Researcher: The target is a HEPN domain-containing protein from Prevotellaceae.

Target sequence: MEQITKDSIEQAYCFFHQKYCVYAYSDNLQQKDDIEYAISLFIEGMNQTLYKTLSAGKDDFLLCHASFSDDIKKAVAMLENML

Starting minibinder: SFVDEIKAEVERRLYQMAEENRDRTRDFLPKVDIPIDIRVFPMEDGTYLAVATIVVKDLKTGDAVSFFLRQRFRQ

Folding the sequences together gives this model.
């Protein structure tokens, strides 16, 4: 697995922070679905060691609709601690 | 503190961005309950990284519009 870099942490944090802020405040279900999809695409291209670290053993971290709100909150909090 | 100064300046810039871009929302979004989240991180090189989002909700459609700032500050 690739090493986690400072730049990869900052890039993920900035993306997740903005997306989470919109997700938490939006009342538009389509907009929320679009954000979940955008996160799934970002995960495919992000540092995979960082993703695994954020997931903390959860198999579908950030990929399951039912847990997405809790997952993204956790991801943002973990990234803030890594900065 | 310098961190408090950064937060105040970032807040001012985000509100200015939202005001300058009102026509992009087209629905004259109300200013009431505009959530803003500002985080400031001291970096190893002695600078400070500010990351901030302001979210404005269109009360007609429920859509959220955001303005985002990522900026470094040096004391």
């Amino acid at each position: 697995m690739e090493q986690i870099t400072k730049d990869s942490i900052e890039q993920a944090y900035c993306f997740f922070h903005q997306k989470y802020c919109v997700y938490a405040y939006s009342d538009n279900l389509q907009q929320k679905d679009d954000i979940e999809y955008a996160i799934s695409l970002f995960i495919e291209g992000m540092n995979q060691t960082l993703y695994k670290t954020l997931s903390a053993g959860k198999d579908d971290f950030l990929l399951c609709h039912a847990s997405f709100s809790d997952d993204i909150k956790k991801a943002v909090a973990m990234l803030e601690n890594m900065l | 503190s310098f961190v408090d100064e950064i937060k105040a300046e970032v807040e001012r810039r985000l509100y200015q961005m939202a005001e300058e871009n009102r026509d992009r929302t087209r629905d004259f979004l109300p200013k009431v309950d505009i959530p803003i989240d500002i985080r400031v991180f001291p970096m190893e090189d002695g600078t400070y990284l500010a990351v901030a989002t302001i979210v404005v909700k269109d009360l007609k459609t429920g859509d959220a519009v955001s303005f985002f700032l990522r900026q470094r500050f040096r004391q």

Modeller: All structures and binding effects here are computed predictions rather than laboratory measurements.

Researcher: Binder Val56 grazes target Tyr25, and Gly62 forms backbone hydrogen bonds with target Asp27 and Asn28. Briefly: Val56→Met with Gly62→Lys, and binding?

Modeller: No predicted effect, so the starting design remains our template. Met56 still grazes Tyr25, while Lys62 loses the backbone bonds. The contacts don't explain why that loss is tolerated.

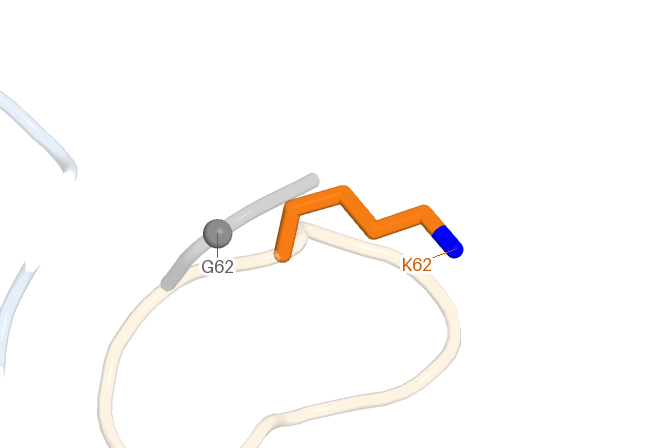
Gly62→Lys, with the old residue gray and the new orange; target residues, blue in close-ups, are too distant to appear. Here and below, any dashes link polar atoms that lie close in one sampled model; only those that persist from model to model count as bonds in the text.

Researcher: Binder Ser66 hydrogen-bonds to target Gln18. Would you expect Ser66→Asp to help engagement?

Modeller: No, predicted engagement seems unaffected, and the template stays. Aspartate keeps the bond and rests against target Val22, so either small polar side chain apparently serves.

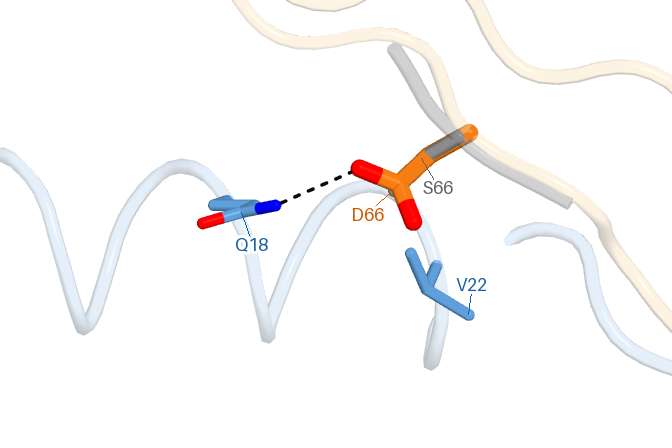
Ser66→Asp beside target Gln18 and Val22.

Researcher: The backbone of binder Asp33 hydrogen-bonds to target Tyr25. Can Asp33→Asn be regarded as beneficial?

Modeller: No, it is predicted to be inconsequential and isn't kept. Asn33 has no lasting contact, but binder Lys57 gains a bond to the Tyr25 backbone, which may compensate.

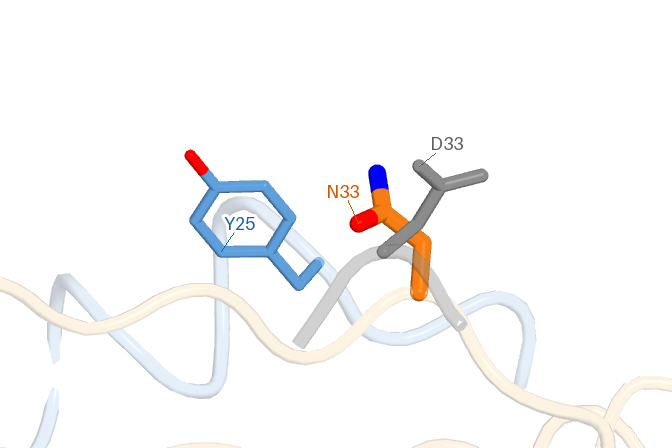
Asp33→Asn near target Tyr25.

Researcher: Binder Gly62 pairs with the backbone of target Asp27 and Asn28, while Asp63 touches and hydrogen-bonds to that asparagine. Briefly: Gly62→Gln with Asp63→Tyr, and binding?

Modeller: Predicted binding improves, and this becomes the template. Gln62 only skims the target, but Tyr63 lies against target Asn28 and Gln31, and the backbone of binder Thr61 bonds to Asn28. A broad ring may cover those amides well, though neither mutation is tested alone.

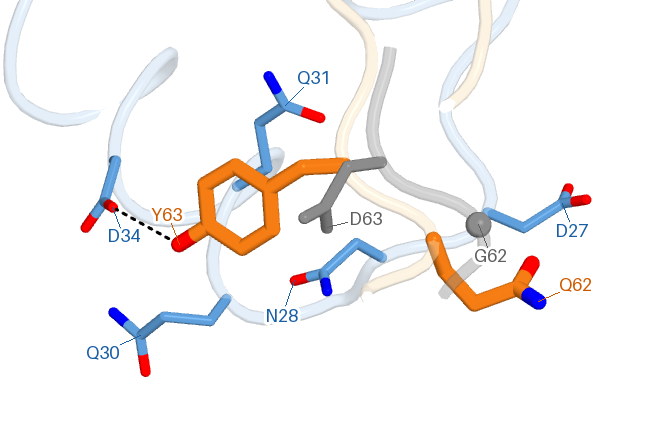
Gly62→Gln and Asp63→Tyr with target Asp27, Asn28, Gln30, Gln31 and Asp34.

Researcher: Binder Pro35 rests on target Tyr25, and Arg39 forms a salt bridge with target Glu80. Would you expect Pro35→Asn with Arg39→Val to help?

Modeller: Yes, the pair is predicted to help, and both carry forward. Asn35 still meets Tyr25, Val39 gives up the bridge, binder Ile34 gains a backbone bond to Tyr25, and binder Thr53 reaches target Gln18. Removing proline's rigid ring may let the first strand settle better, but the credit can't be divided.

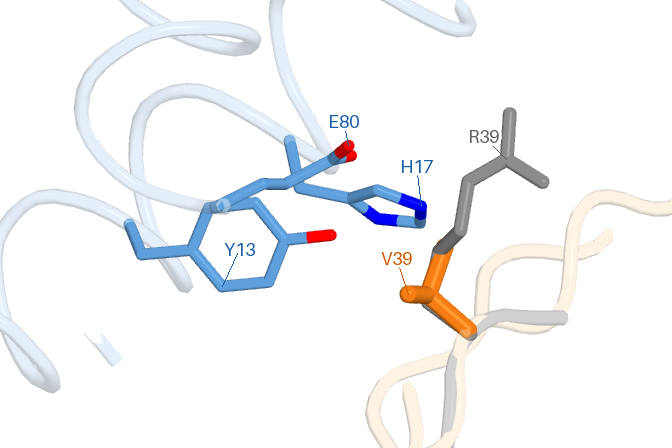
Arg39→Val near target Tyr13, His17 and Glu80.

Researcher: In this template, binder Gln62 lies against target Asp27 and Asn28 and pairs with their backbone. Can the reversal Gln62→Gly be regarded as beneficial?

Modeller: Yes, it is predicted to be beneficial and joins the template. Gly62 bonds through its backbone to target Ser26 and Asp27. Glycine's flexibility probably suits a close approach to this target loop.

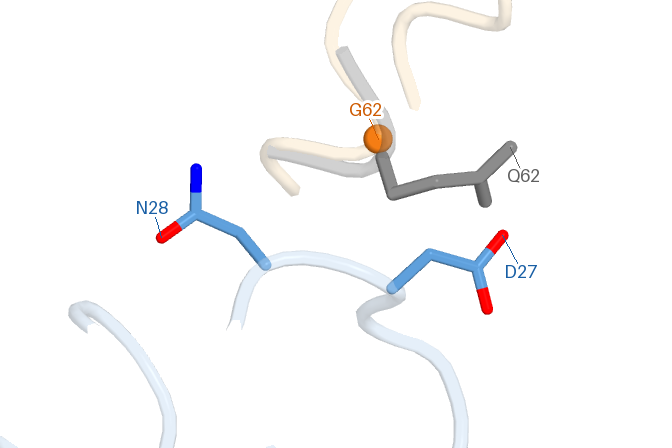
Gln62→Gly beside target Asp27 and Asn28.

Researcher: Binder Phe41 nestles against target Tyr13, Glu80 and Leu83, and binder Leu49 against target Glu10. Briefly: Phe41→Met with Leu49→Thr, and binding?

Modeller: They greatly impair predicted binding and are dropped. Met41 keeps only Leu83, Thr49 has no stable contact, and binder Val51 comes away from target Tyr13, Cys14 and His17. Together they seem to unravel a hydrophobic patch.

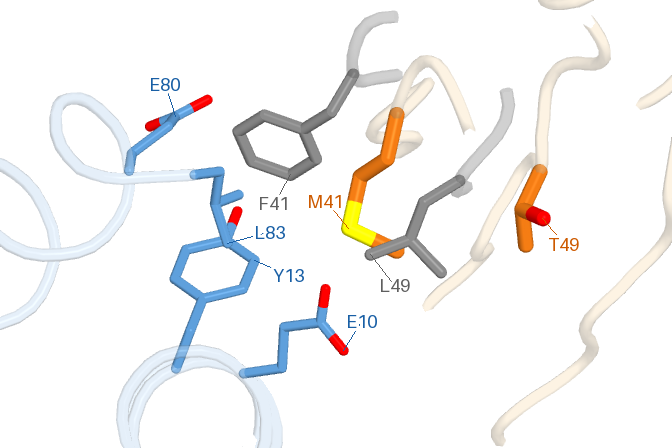
Phe41→Met and Leu49→Thr with target Glu10, Tyr13, Glu80 and Leu83.

Researcher: Binder Asp33 touches and hydrogen-bonds to target Tyr25, Val39 skims target Tyr13, His17 and Glu80, and binder Ile54 has no lasting contact. Would you expect Asp33→Gly, Val39→Arg and Ile54→Leu to help?

Modeller: Yes, they should help by prediction, and this is the new template. Arg39 restores the Glu80 salt bridge, Gly33 brushes Tyr25, and Leu54 stays off the interface. The bridge may contribute, but an earlier design improves while losing it, so arginine can't be singled out.

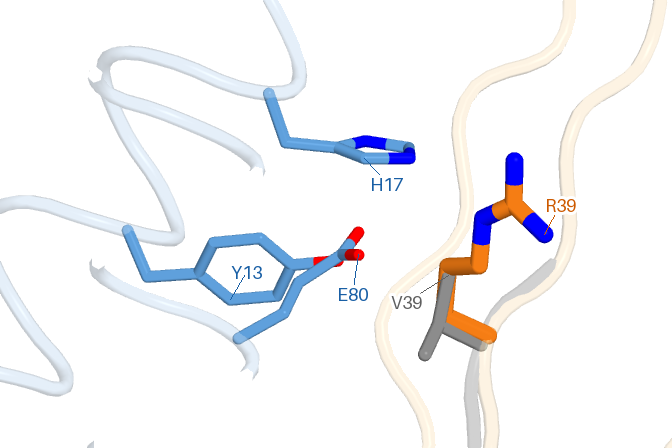
Val39→Arg near target Tyr13, His17 and Glu80.

Researcher: Binder Ala18 and Leu29 lie outside the interface, while Phe68 covers target Cys14 and Gln18. Can Ala18→Met, Leu29→Ser and Phe68→Met be regarded as beneficial?

Modeller: No, they are inconsequential as modelled, and none is kept. Met18 and Ser29 remain out of contact. Met68 covers the same residues as the ring, suggesting that aromaticity is dispensable there.

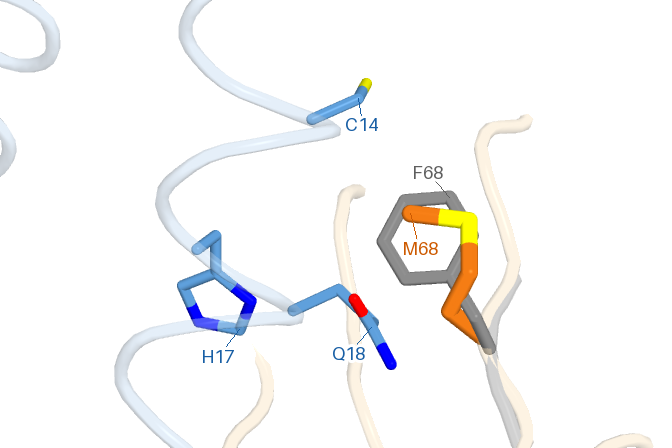
Phe68→Met with target Cys14, His17 and Gln18.

Researcher: Binder Ala52, in the second strand, scarcely reaches target His17. Briefly: Ala52→Gly and binding?

Modeller: No computed effect, so alanine stays. Glycine's contact is equally faint, and the methyl group probably adds little to the interface.

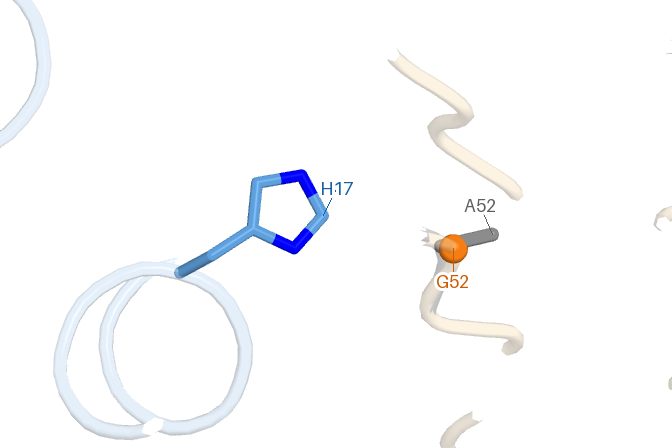
Ala52→Gly near target His17.

Researcher: Binder Val55 sits against target Cys21, Val22 and Tyr25, and binder Tyr63 against target Asn28 and Gln31. Would you expect Val55→Leu with Tyr63→Gln to help?

Modeller: No, they are expected to hinder engagement severely, and the template stands. Gln63 loses Gln31. Leu55 keeps valine's partners, but binder Asp37, Val51 and Thr53 lose their contacts with target His17. The longer leucine may prop the sheet away from that helix, outweighing contacts gained around the target loop.

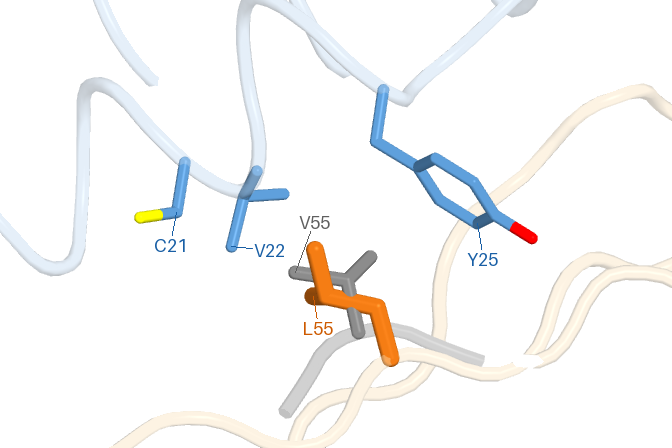
Val55→Leu with target Cys21, Val22 and Tyr25.

Researcher: Binder Arg13 is in a helix off the interface, and Thr61, in a loop, bonds through its backbone to target Asn28. Can Arg13→Lys with Thr61→Ser be regarded as beneficial?

Modeller: No, they make no predicted difference and aren't retained. Lys13 remains clear of the target, and Ser61 keeps the bond, presumably because it needs no particular side chain.

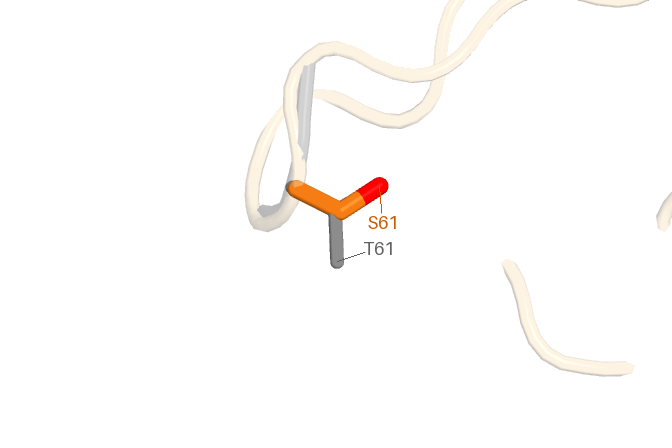
Thr61→Ser, with no target residue near enough to draw.

Researcher: Binder Asp37 leans on target His17 and Cys21, and binder Phe68 on target Cys14 and Gln18. Briefly: Asp37→Ser with Phe68→Met, and binding?

Modeller: No modelled effect, leaving the template unchanged. Ser37 hydrogen-bonds to His17, perhaps offsetting the lost packing, and Met68 again preserves the ring's contacts.

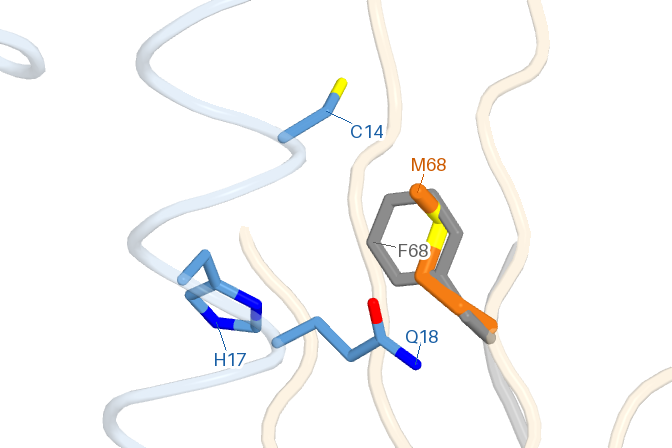
Phe68→Met beside target Cys14, His17 and Gln18.

Researcher: Binder Phe41 contacts target Tyr13, Glu80 and Leu83. Would you expect Phe41→Leu to help?

Modeller: No, predicted engagement seems unaffected, so phenylalanine stays. Leucine reaches the same partners, which methionine alongside Thr49 does not. Filling this patch appears to matter more than having a ring.

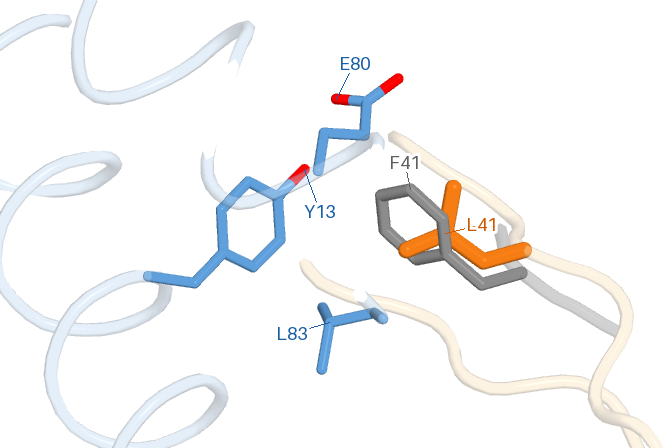
Phe41→Leu with target Tyr13, Glu80 and Leu83.

Researcher: Binder Gly33 brushes target Tyr25. Binder Lys57 lies along that tyrosine, bonds to its backbone and forms a salt bridge with target Asp27, while binder Thr61 has its backbone bond to target Asn28. Can Gly33→Phe, Lys57→Arg and Thr61→Arg be regarded as beneficial?

Modeller: No, they are predicted to be detrimental and are discarded. The arginines keep the polar bonds, but Phe33 finds no stable partner. Tyr25 loses packing from binder positions 55 and 57 and its bond to Ile34, though it gains one to Asn35. A poorer fit around this ring is the likely cause, with no single mutation isolated.

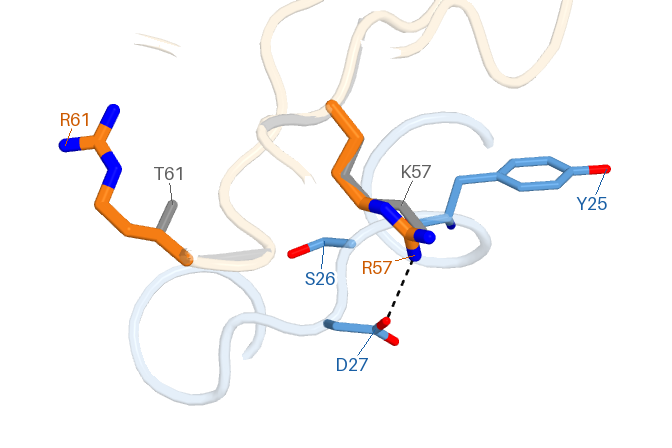
Lys57→Arg and Thr61→Arg near target Tyr25, Ser26 and Asp27.

Researcher: Binder Arg72 forms a salt bridge with target Glu10. Briefly: Arg72→Asp and binding?

Modeller: No effect is predicted, and arginine stays. Asp72 loses contact, and binder Ser66 loses its bond to target Gln18, so both interactions look expendable.

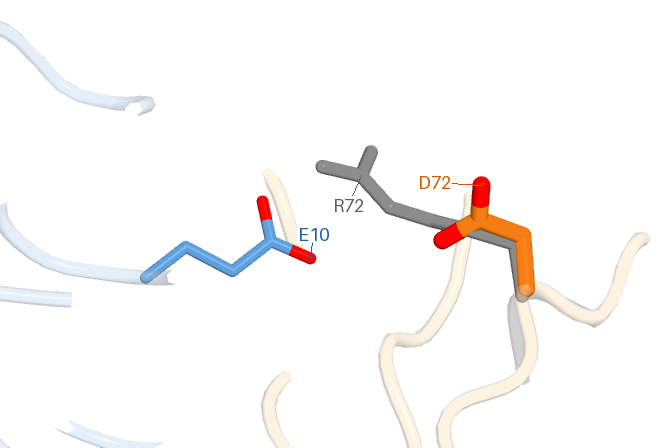
Arg72→Asp near target Glu10.

Researcher: Binder Met43 grazes target Glu10, while Arg70 bridges to that glutamate and touches target Cys14. Would you expect Met43→Arg with Arg70→Glu to help?

Modeller: No, computed engagement is about the same, and neither is adopted. Arg43 skims target Leu83. Glu70 rests against Cys14 and Glu10 despite the like charges; binder Arg72 may soften the repulsion.

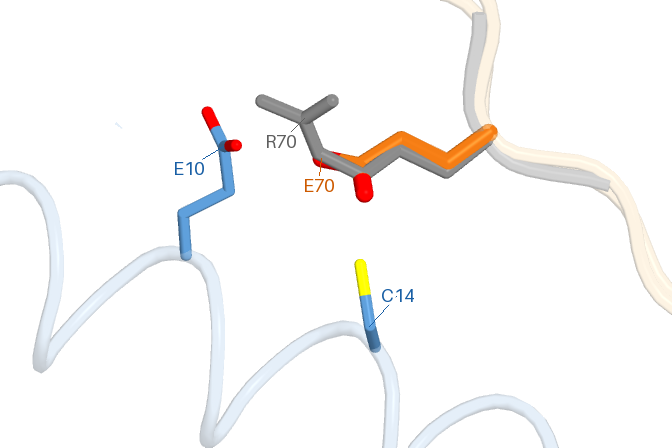
Arg70→Glu with target Glu10 and Cys14.

Researcher: Binder Glu44, in a loop, hardly reaches target Lys6, and Val55 sits against target Cys21, Val22 and Tyr25. Can Glu44→Val with Val55→Leu be regarded as beneficial?

Modeller: No, the pair is predicted to be detrimental and is set aside. Val44 remains marginal and Leu55 keeps its neighbours, yet binder Asp37, Val51 and Thr53 again lose target His17. The same loss in both Leu55 designs points to excess bulk, although leucine is never tested alone.

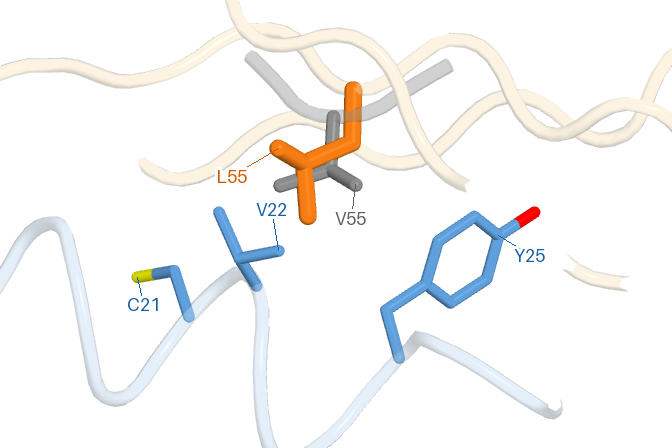
Val55→Leu beside target Cys21, Val22 and Tyr25.

Researcher: Which design is best overall?

Modeller: The template formed by Asp33→Gly, Val39→Arg and Ile54→Leu. Its predicted binding is far better than the starting design's, and its interface is confidently modelled. With positions 39 and 62 restored, its net mutations are Asp33→Gly, Pro35→Asn, Ile54→Leu and Asp63→Tyr.

Final sequence: SFVDEIKAEVERRLYQMAEENRDRTRDFLPKVGINIDIRVFPMEDGTYLAVATLVVKDLKTGYAVSFFLRQRFRQ

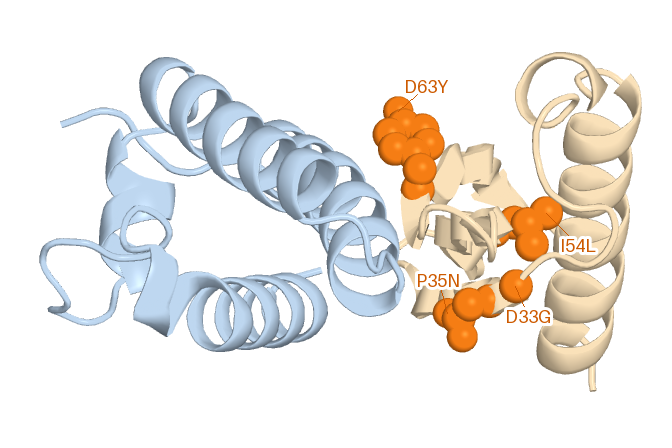
The final complex, with the target pale blue, the binder pale orange and side chains that differ from the start as orange spheres.

Researcher: What does this target want from a binder?

Modeller: The predictions favor a three-stranded sheet lying close against the target's helices. That means phenylalanine or leucine at binder position 41 for target Tyr13, Glu80 and Leu83, with binder Leu49 and Val51 extending the hydrophobic patch and phenylalanine or methionine at 68. Binder Thr53 bonds to target His17, and compact Val55 fits against target Cys21, Val22 and Tyr25.

Around the target loop, they favor binder Asn35 and Lys57 on Tyr25, glycine at 62 for backbone pairing, and tyrosine at 63 over target Asn28 and Gln31. Individual salt bridges to target Glu10 seem to matter less. They argue against leucine at 55, weakening the packing at 41 and 49 together, and combinations that loosen the fit around target His17 or Tyr25.